# Designing an antibody against an Arenibacter heavy-metal-associated domain

The target is a heavy-metal-associated domain-containing protein from Arenibacter.

Target sequence: MWAVAKIQHLKTDADRLKIIRNLNRILDIRVVDVDVLEGKLFFRYKNSFAFEQAKRELYRIGYPMITYTRSGEPNESTDQSYWT

Starting antibody Fv, numbered sequentially along each chain: VH: EVQLQQPGPVLVKPGPSVKISCKASGFTFTYYAIHWVKQSHGKSLEWIGLVYPGSGSTYYNQQFKGKATLTVDTSSSTAYMDLNSLTSEDSAVYYCTRNILANPDKYVWGTGTTVTVSS VL: QIVLTQSPALMAASPGEKVTITCSVSSSDDLPIIHWYQQKSETSPKPWIYGDDILASGVPVRFSGSGSGTSYSLTISSMEAEDAATYYCQQADIYSNTFGGGTKLEIK

Predicted complex (target, then binder):
Amino acid sequence: MWAVAKIQHLKTDADRLKIIRNLNRILDIRVVDVDVLEGKLFFRYKNSFAFEQAKRELYRIGYPMITYTRSGEPNESTDQSYWT
Amino acid sequence: EVQLQQPGPVLVKPGPSVKISCKASGFTFTYYAIHWVKQSHGKSLEWIGLVYPGSGSTYYNQQFKGKATLTVDTSSSTAYMDLNSLTSEDSAVYYCTRNILANPDKYVWGTGTTVTVSS
Amino acid sequence: QIVLTQSPALMAASPGEKVTITCSVSSSDDLPIIHWYQQKSETSPKPWIYGDDILASGVPVRFSGSGSGTSYSLTISSMEAEDAATYYCQQADIYSNTFGGGTKLEIK
Repeated sequence: MWAVAKIQHLKTDADRLKIIRNLNRILDIRVVDVDVLEGKLFFRYKNSFAFEQAKRELYRIGYPMITYTRSGEPNESTDQSYWT
Repeated sequence: EVQLQQPGPVLVKPGPSVKISCKASGFTFTYYAIHWVKQSHGKSLEWIGLVYPGSGSTYYNQQFKGKATLTVDTSSSTAYMDLNSLTSEDSAVYYCTRNILANPDKYVWGTGTTVTVSS
Repeated sequence: QIVLTQSPALMAASPGEKVTITCSVSSSDDLPIIHWYQQKSETSPKPWIYGDDILASGVPVRFSGSGSGTSYSLTISSMEAEDAATYYCQQADIYSNTFGGGTKLEIK
């Protein structure tokens, strides 16, 4: 399974390296690409639990996922998990 | 317009080295990895390695460690590949590419450089 | 390191025929994602299919990609003369890149 996500605050090479470093610690996640210019993250995940781990880690390190598109889901989704 | 400009054909002798340039234009050079790819005689593509121009970090195909050295000059937006100890097996077309898997319409292949190593 | 094995290495198809090209991946534990390129003689490879099944801009809808685990394919629903080319599968991530050996597809 794969996802492409728009990431808030992803704007520089330093942001890209921080995201890669932290997501590589997640067993069932593989970062495929980071498009700094468009602020997009492309990654594969084994299951829905791994997807949620990636979302939580991105939030914790200051790069929250705004929107995403996943394989098998035709519509873009907005992440509202951390709105209060 | 996004471009990766490479030199034209190069004829070299076995033994010395050759350095191939890849000049980027139309995008921010430090934002994207530059990959290098070998294609022998219109055959399969072989990945040589990549460089991240922002950090200077490099990653190589094991088969090309010791054969190829990847560098960048960020002031000129140019990536370089140095091939050493040339043999006839190094004769190929060499491409640099900007791979953006998150947006396939932004893939860019360099113009290609044909290296011919002849005795 | 992931190895990609394409089959067949060479095939021919008549106009209108369905074509299937396969790409086998040495391990699914690395969560592979397969991209496809089309290359015609004297040109650089063109992006064709991404993320296993997303058509690149301008690619005819008769092309499709599919697969999971260790088995991936590119399918042409109805062969046309312009589809004669060499097709490469690719797996890549932020640290590595690997190409298949290619499949040369000829028009009959």

Every structure and binding effect here comes from computer prediction, so each is a plausible estimate that no experiment has tested.

## The CDR1 and CDR2 loops

What happens with leucine in place of heavy-chain Tyr32 and threonine in place of light-chain Asp93?

Result: A predicted loss, so the starting design remains the current lead. Tyr32 hydrogen-bonds to target Asp35, which leucine's side chain cannot do, while Asp93 only grazes target Val31 and Val32. The candidate cannot be placed reliably on the target, so the missing bond is just a possible cause.

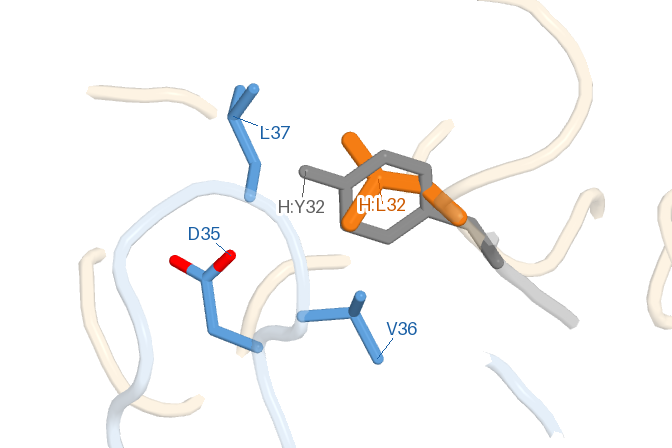
Leucine in place of heavy-chain Tyr32 near target Asp35, Val36 and Leu37, with old side chains gray, new ones orange and target residues blue. These views use one predicted model apiece and draw its polar contacts as dashes; some don't hold up in repeat predictions, and the text doesn't count them.

What about leucine in place of heavy-chain Tyr52 and threonine in place of light-chain Gly51?

Result: Predicted binding suffers, and the docking becomes uncertain. In the lead, Tyr52 rests against target Arg16, and the Gly51 backbone hydrogen-bonds to target Trp2. Leucine gives up a flat ring suited to arginine, and threonine may crowd a backbone contact.

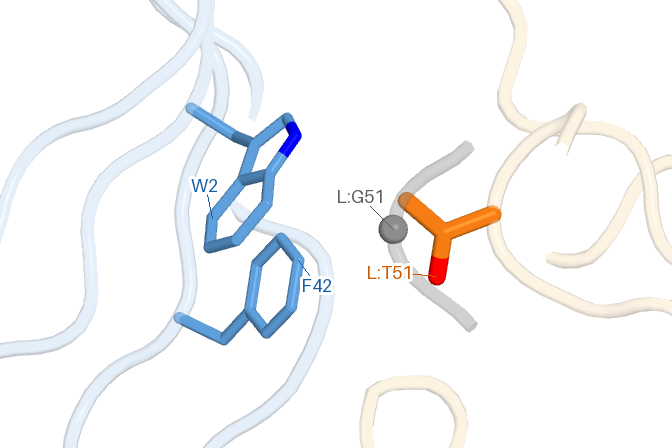
Threonine in place of light-chain Gly51, with target Trp2 and Phe42.

How does the antibody respond to serine in place of heavy-chain Gly54 and arginine in place of heavy-chain Ser55?

Result: No appreciable predicted change, and the lead stays. Both original residues only skim the target. Ser54 now hydrogen-bonds to target Asp13 and Arg55 lies against target Leu17, yet these added contacts bring no evident benefit.

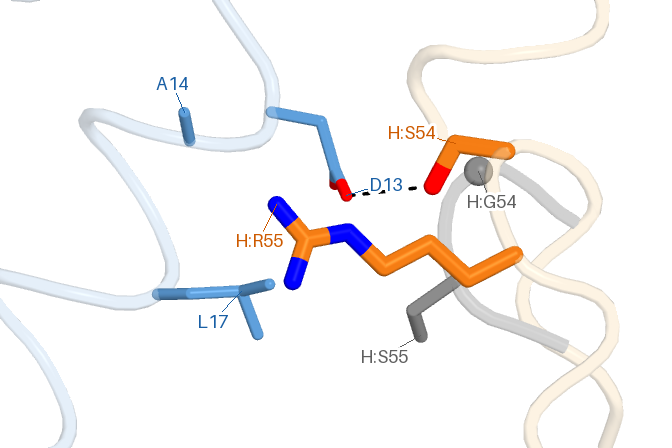
Serine and arginine in place of heavy-chain Gly54 and Ser55, with target Asp13 and Leu17.

What follows from histidine in place of heavy-chain Lys106 and glutamate in place of light-chain Asp52?

Result: This is a predicted loss, with no dependable model of the complex. Lys106 forms salt bridges with target Asp35 and Glu38, as Asp52 does with target Arg44. Histidine is shorter and mostly uncharged, while glutamate moves its charge outward, so either pairing could be disturbed.

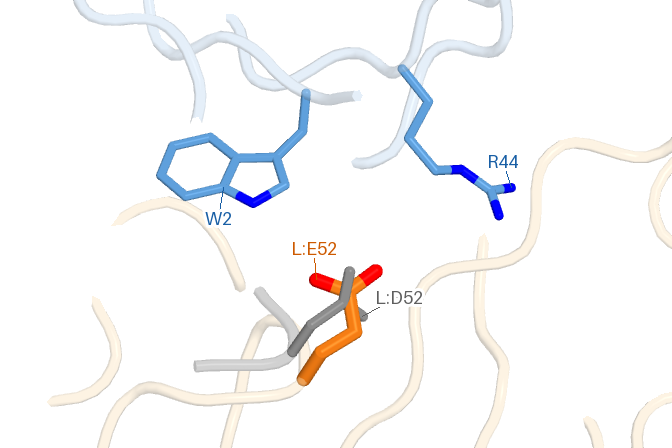
Glutamate in place of light-chain Asp52, with target Trp2 and Arg44.

What if serine in place of heavy-chain Gly54 comes with threonine in place of heavy-chain Ser55?

Result: Predicted binding is essentially unchanged. This time Ser54 finds no lasting partner, and Thr55 merely brushes target Asp13. Heavy-chain Ile100 loses contact with target Asp35, and heavy-chain Ala102 loses its backbone hydrogen bond to target Asp33, both without apparent cost. The lead stays.

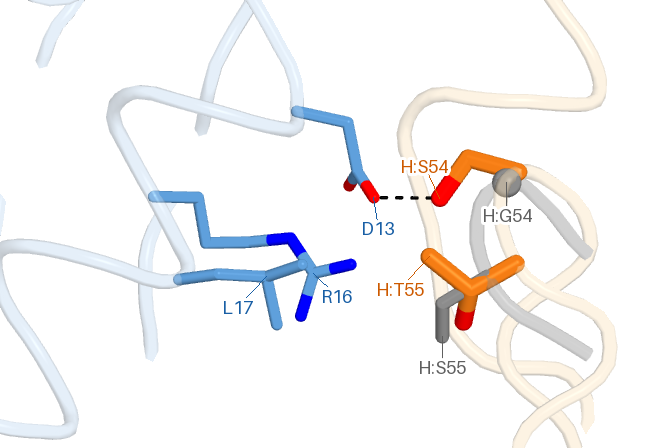
Serine and threonine in place of heavy-chain Gly54 and Ser55, with target Asp13, Arg16 and Leu17.

## Around the target strand at Val31

What comes of valine in place of both light-chain Ile33 and light-chain Ile94?

Result: A predicted gain, and this candidate becomes the current lead. Val33 keeps contact with target Trp2 and Arg44 but lets go of Val32 and Phe42. Val94 still meets target Ile20 and Val31, adds Asp33, and forms backbone-to-backbone hydrogen bonds with Val31 and Val32. The shorter side chains may let the loop settle against the target strand, though their contributions cannot be separated.

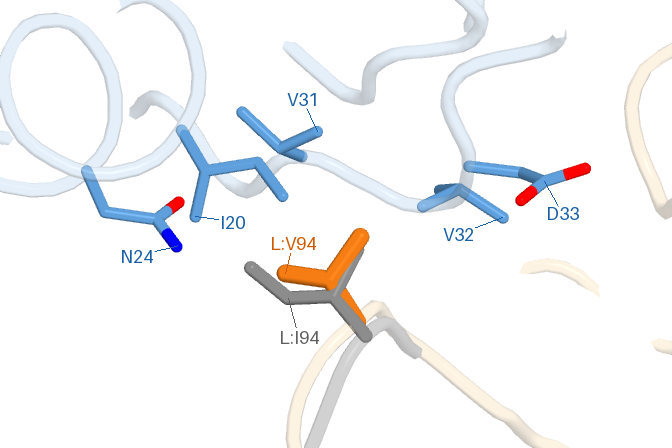
Valine in place of light-chain Ile94, with target Ile20, Val31, Val32 and Asp33.

How does the new lead take isoleucine in place of both heavy-chain Leu101 and light-chain Val94?

Result: The prediction is a loss, with no clear binding arrangement. Leu101 nestles against target Val32, Asp33 and Phe42, with a backbone hydrogen bond to Asp33. Isoleucine branches nearer the backbone and may fit differently there, while restoring Ile94 may loosen the strand pairing.

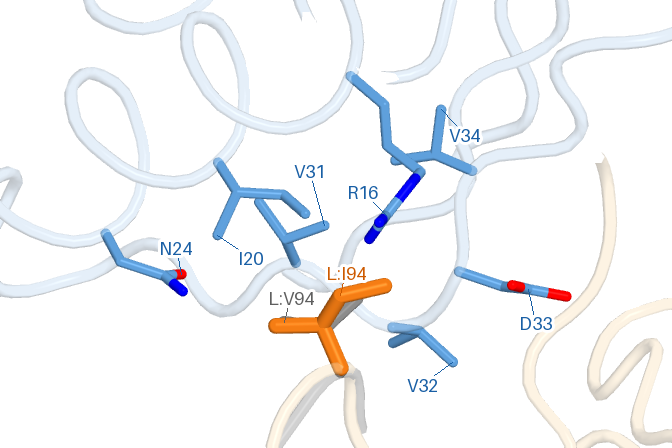
Isoleucine in place of light-chain Val94, with target Ile20 and Val31 through Val34.

What do aspartate in place of heavy-chain Tyr52 and lysine in place of heavy-chain Gly54 do?

Result: They bring a predicted loss. The charges look complementary, since Tyr52 contacts target Arg16 and Gly54 lies near target Asp13, but no trustworthy complex emerges. A short carboxylate may be a poor replacement for the ring's broad surface.

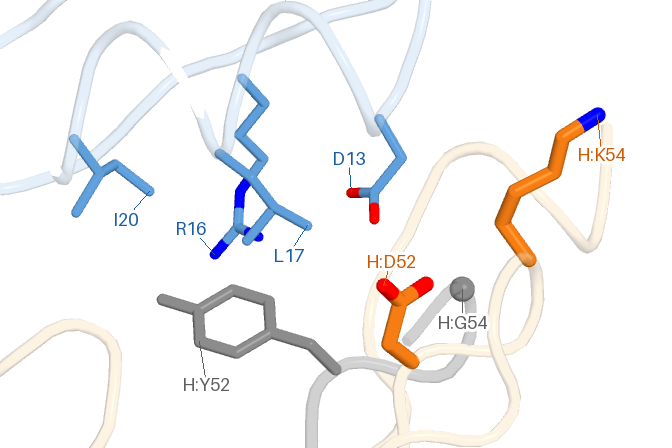
Aspartate and lysine in place of heavy-chain Tyr52 and Gly54, with target Asp13 and Arg16.

What happens with tyrosine in place of heavy-chain Ile100 and phenylalanine in place of light-chain Val94?

Result: A large loss is predicted, and the antibody's position is unresolved. Ile100 sits against target Asp35, and Val94 between target Ile20 and the strand. Either aromatic ring could demand more room than is available.

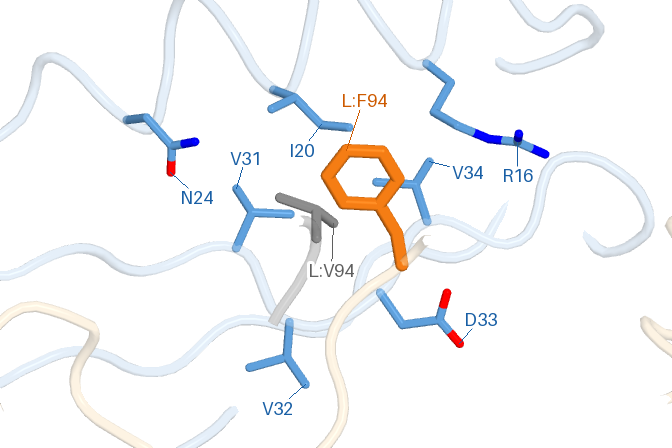
Phenylalanine in place of light-chain Val94, with target Ile20, Asn24 and Val31.

And with lysine in place of heavy-chain Leu101 and asparagine in place of light-chain Asp52?

Result: Another predicted loss, without a reliable structure. In the current lead Asp52 only brushes target Trp2. Lysine is the likelier culprit, because it brings a charge to where leucine meets the nonpolar target Val32 and Phe42.

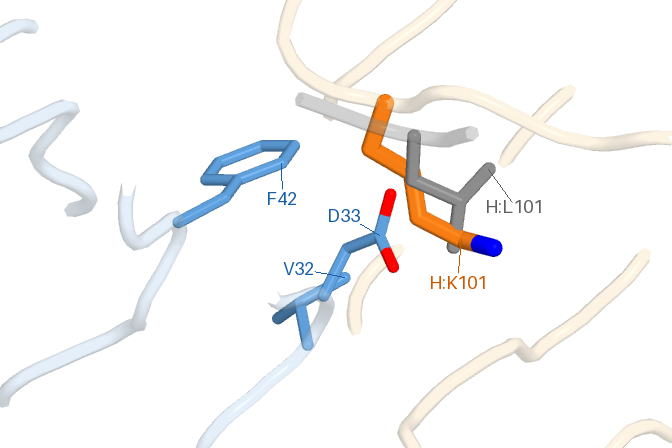
Lysine in place of heavy-chain Leu101, with target Val32, Asp33 and Phe42.

## Light-chain CDR3 and the heavy-chain loops

What is the effect of alanine in place of heavy-chain Gly54 and valine in place of light-chain Ala92?

Result: Predicted binding holds level, and the lead is kept. Ala54 makes firmer contact with target Asp13. Ala92 only skims target Val32 and Arg44, whereas Val92 hydrogen-bonds to Arg44 through its backbone. Again, extra contacts yield no clear advantage.

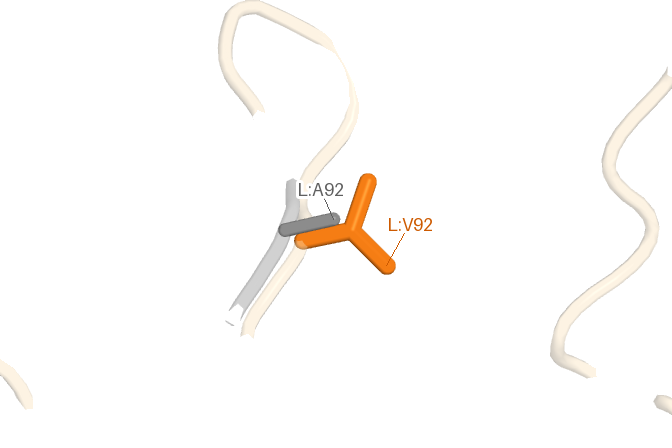
Valine in place of light-chain Ala92, with no target residue near enough to draw.

What about isoleucine in place of light-chain Asp93 and phenylalanine in place of light-chain Val94?

Result: The predicted loss is large, and the docking is unreliable. In the current lead, Asp93 forms salt bridges with target Arg30 and Arg44. Isoleucine removes that charge, while phenylalanine may crowd the neighbouring strand pairing.

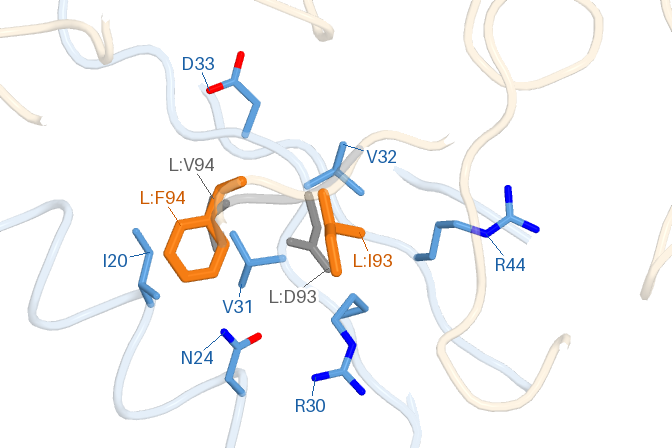
Isoleucine and phenylalanine in place of light-chain Asp93 and Val94, with target Arg30, Val31 and Arg44.

How do asparagine in place of heavy-chain Tyr31 and glutamate in place of light-chain Val94 fare?

Result: They produce a large predicted loss, leaving no credible complex. Asparagine offers less nonpolar surface to target Val36, which Tyr31 contacts. Glutamate would put a negative charge by the hydrophobic target Ile20 and Val31 and the acidic Asp33, a probable mismatch.

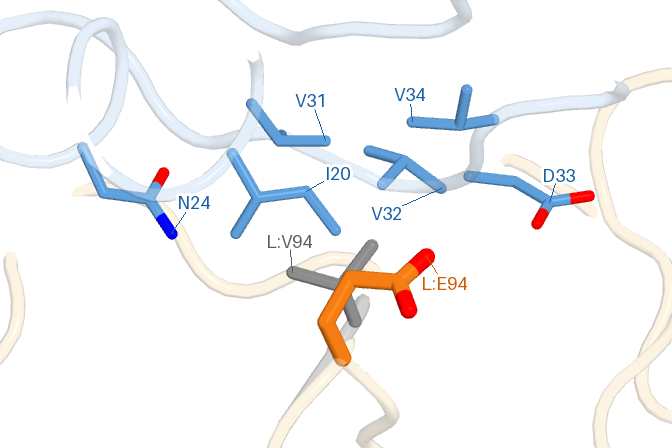
Glutamate in place of light-chain Val94, with target Ile20, Val31 and Asp33.

What follows from threonine in place of heavy-chain Tyr52 and isoleucine in place of light-chain Val94?

Result: Again the predicted loss is large, with the placement in doubt. Threonine removes the ring that meets target Arg16. The starting design accommodates Ile94, so that substitution may not explain the whole drop. Every candidate lacking Tyr52 has lost ground, though always with a second substitution.

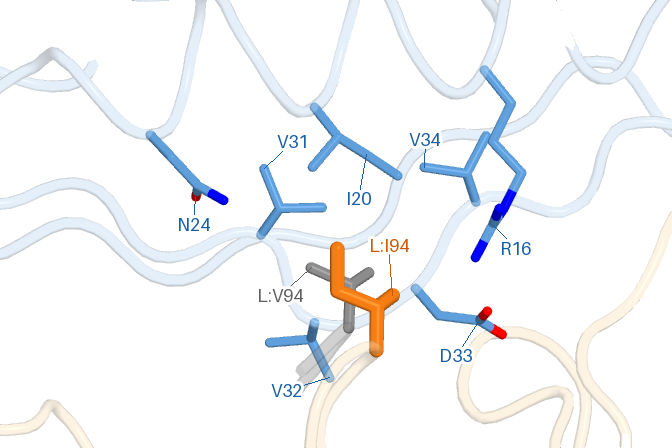
Isoleucine in place of light-chain Val94, with target Arg16, Ile20 and Val31.

What happens with proline in place of heavy-chain Tyr31 and lysine in place of heavy-chain Ser55?

Result: The prediction scarcely moves, so the lead stands. Proline preserves the contact with target Val36, suggesting that an aromatic ring is unnecessary here. Lys55 reaches target Leu17, which serine only grazes, and light-chain Tyr72 acquires a hydrogen bond to target Arg44.

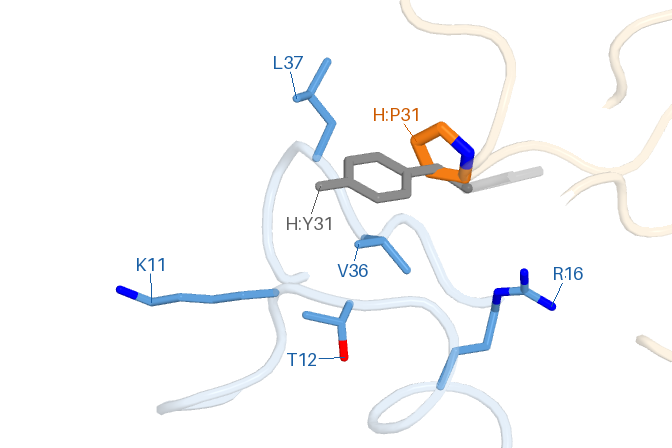
Proline in place of heavy-chain Tyr31, with target Arg16, Val36 and Leu37.

What about valine in place of heavy-chain Gly54 and phenylalanine in place of light-chain Val94?

Result: This gives a large predicted loss and no settled complex. Gly54 has only a glancing contact with target Asp13, although a branched side chain could strain its loop. Phe94 has now accompanied a steep drop with each partner substitution, which points to crowding beside the target strand.

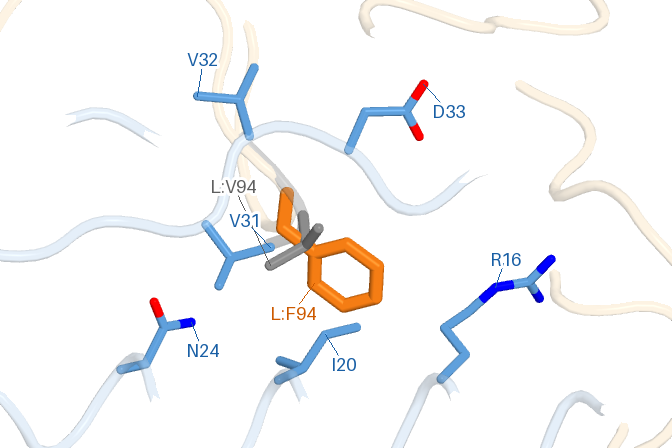
Phenylalanine in place of light-chain Val94, with target Ile20 and Val31 through Asp33.

What comes of glycine in place of light-chain Ala92 and isoleucine in place of light-chain Tyr95?

Result: A large predicted gain makes this candidate the current lead. Gly92, like alanine, makes only faint contact, and Ile95 just skims target Ile20 and Asn24, where tyrosine sat firmly.

Elsewhere, heavy-chain Tyr52 reaches target Ile20, the heavy-chain Gly54 backbone hydrogen-bonds to target Asp13, and light-chain Asp29 forms a salt bridge with target Lys46. Contacts with target Phe42, Asp28 and Trp2 are lost from heavy-chain Leu101, light-chain Leu31 and light-chain Ile54, respectively. Trimming this loop may let the whole antibody reseat, but neither substitution can be credited alone.

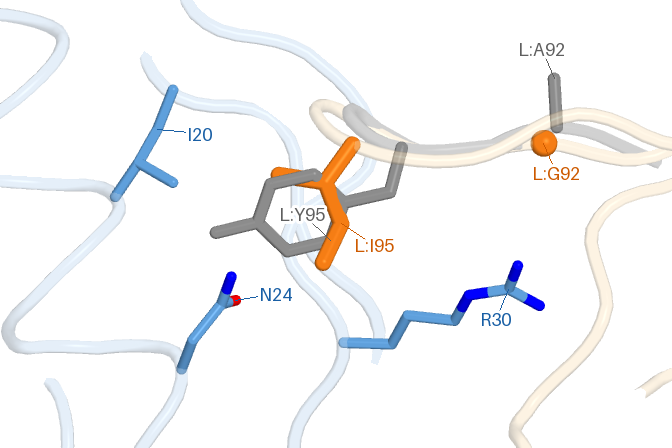
Glycine and isoleucine in place of light-chain Ala92 and Tyr95, with target Ile20, Asn24 and Arg30.

What do leucine in place of heavy-chain Asp105 and serine in place of light-chain Asp53 do?

Result: The pair gives a predicted gain and is carried forward. Neither aspartate has a steady target partner, nor does Ser53, while Leu105 lightly touches target Trp83 and Thr84. Heavy-chain Leu101 loses its contact with target Val32 and its backbone bond to Asp33, and a salt bridge from light-chain Asp52 to target Arg44 disappears. These contacts do not explain the gain, though shedding unpaired charges might help.

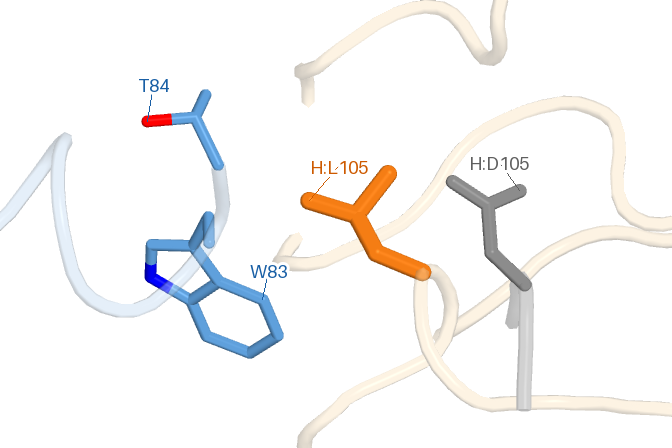
Leucine in place of heavy-chain Asp105, with target Trp83 and Thr84.

## What this target wants

That candidate is the best overall, a large predicted gain over the start, although its modelled interface is only moderately certain. It carries heavy-chain Leu105 and light-chain Val33, Ser53, Gly92, Val94 and Ile95.

Final sequence: VH: EVQLQQPGPVLVKPGPSVKISCKASGFTFTYYAIHWVKQSHGKSLEWIGLVYPGSGSTYYNQQFKGKATLTVDTSSSTAYMDLNSLTSEDSAVYYCTRNILANPLKYVWGTGTTVTVSS VL: QIVLTQSPALMAASPGEKVTITCSVSSSDDLPVIHWYQQKSETSPKPWIYGDSILASGVPVRFSGSGSGTSYSLTISSMEAEDAATYYCQQGDVISNTFGGGTKLEIK

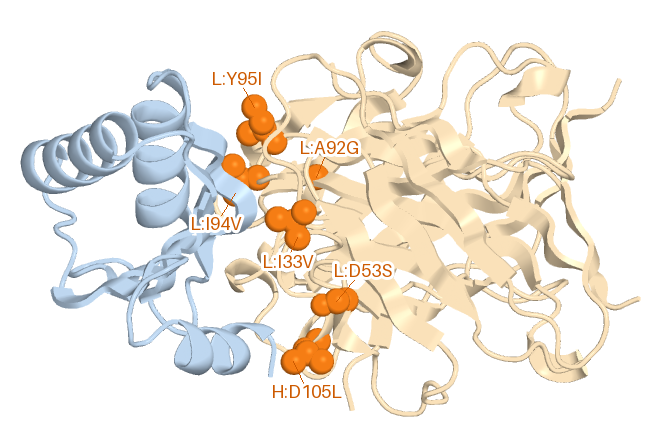
The final complex, with the target pale blue, the antibody pale orange and substituted side chains as orange spheres.

The predictions favor a compact light-chain CDR3. Position 94 suits a small hydrophobic residue such as valine, which fits against target Ile20 and pairs its backbone with target Val31. Glycine at 92 with isoleucine at 95 is favored as a pair.

They also favor nonpolar and aromatic cover. Heavy-chain Tyr52 spans target Arg16, Leu17 and Ile20, and light-chain Leu31 lies against target Ile29, Arg30 and Arg44 through Lys46. Heavy-chain Pro104 and light-chain Val33, His35, Tyr50 and Ile54 surround target Trp83.

Charges seem most useful where they have partners: light-chain Asp93 with target Arg30, light-chain Asp29 with target Lys46, and heavy-chain Lys106 with target Asp35.

The predictions discourage phenylalanine or glutamate at light-chain 94, replacing heavy-chain Tyr52, and isoleucine or lysine at heavy-chain 101, although each was tried only alongside another substitution. Adding contacts at heavy-chain 54 and 55 brings no predicted reward.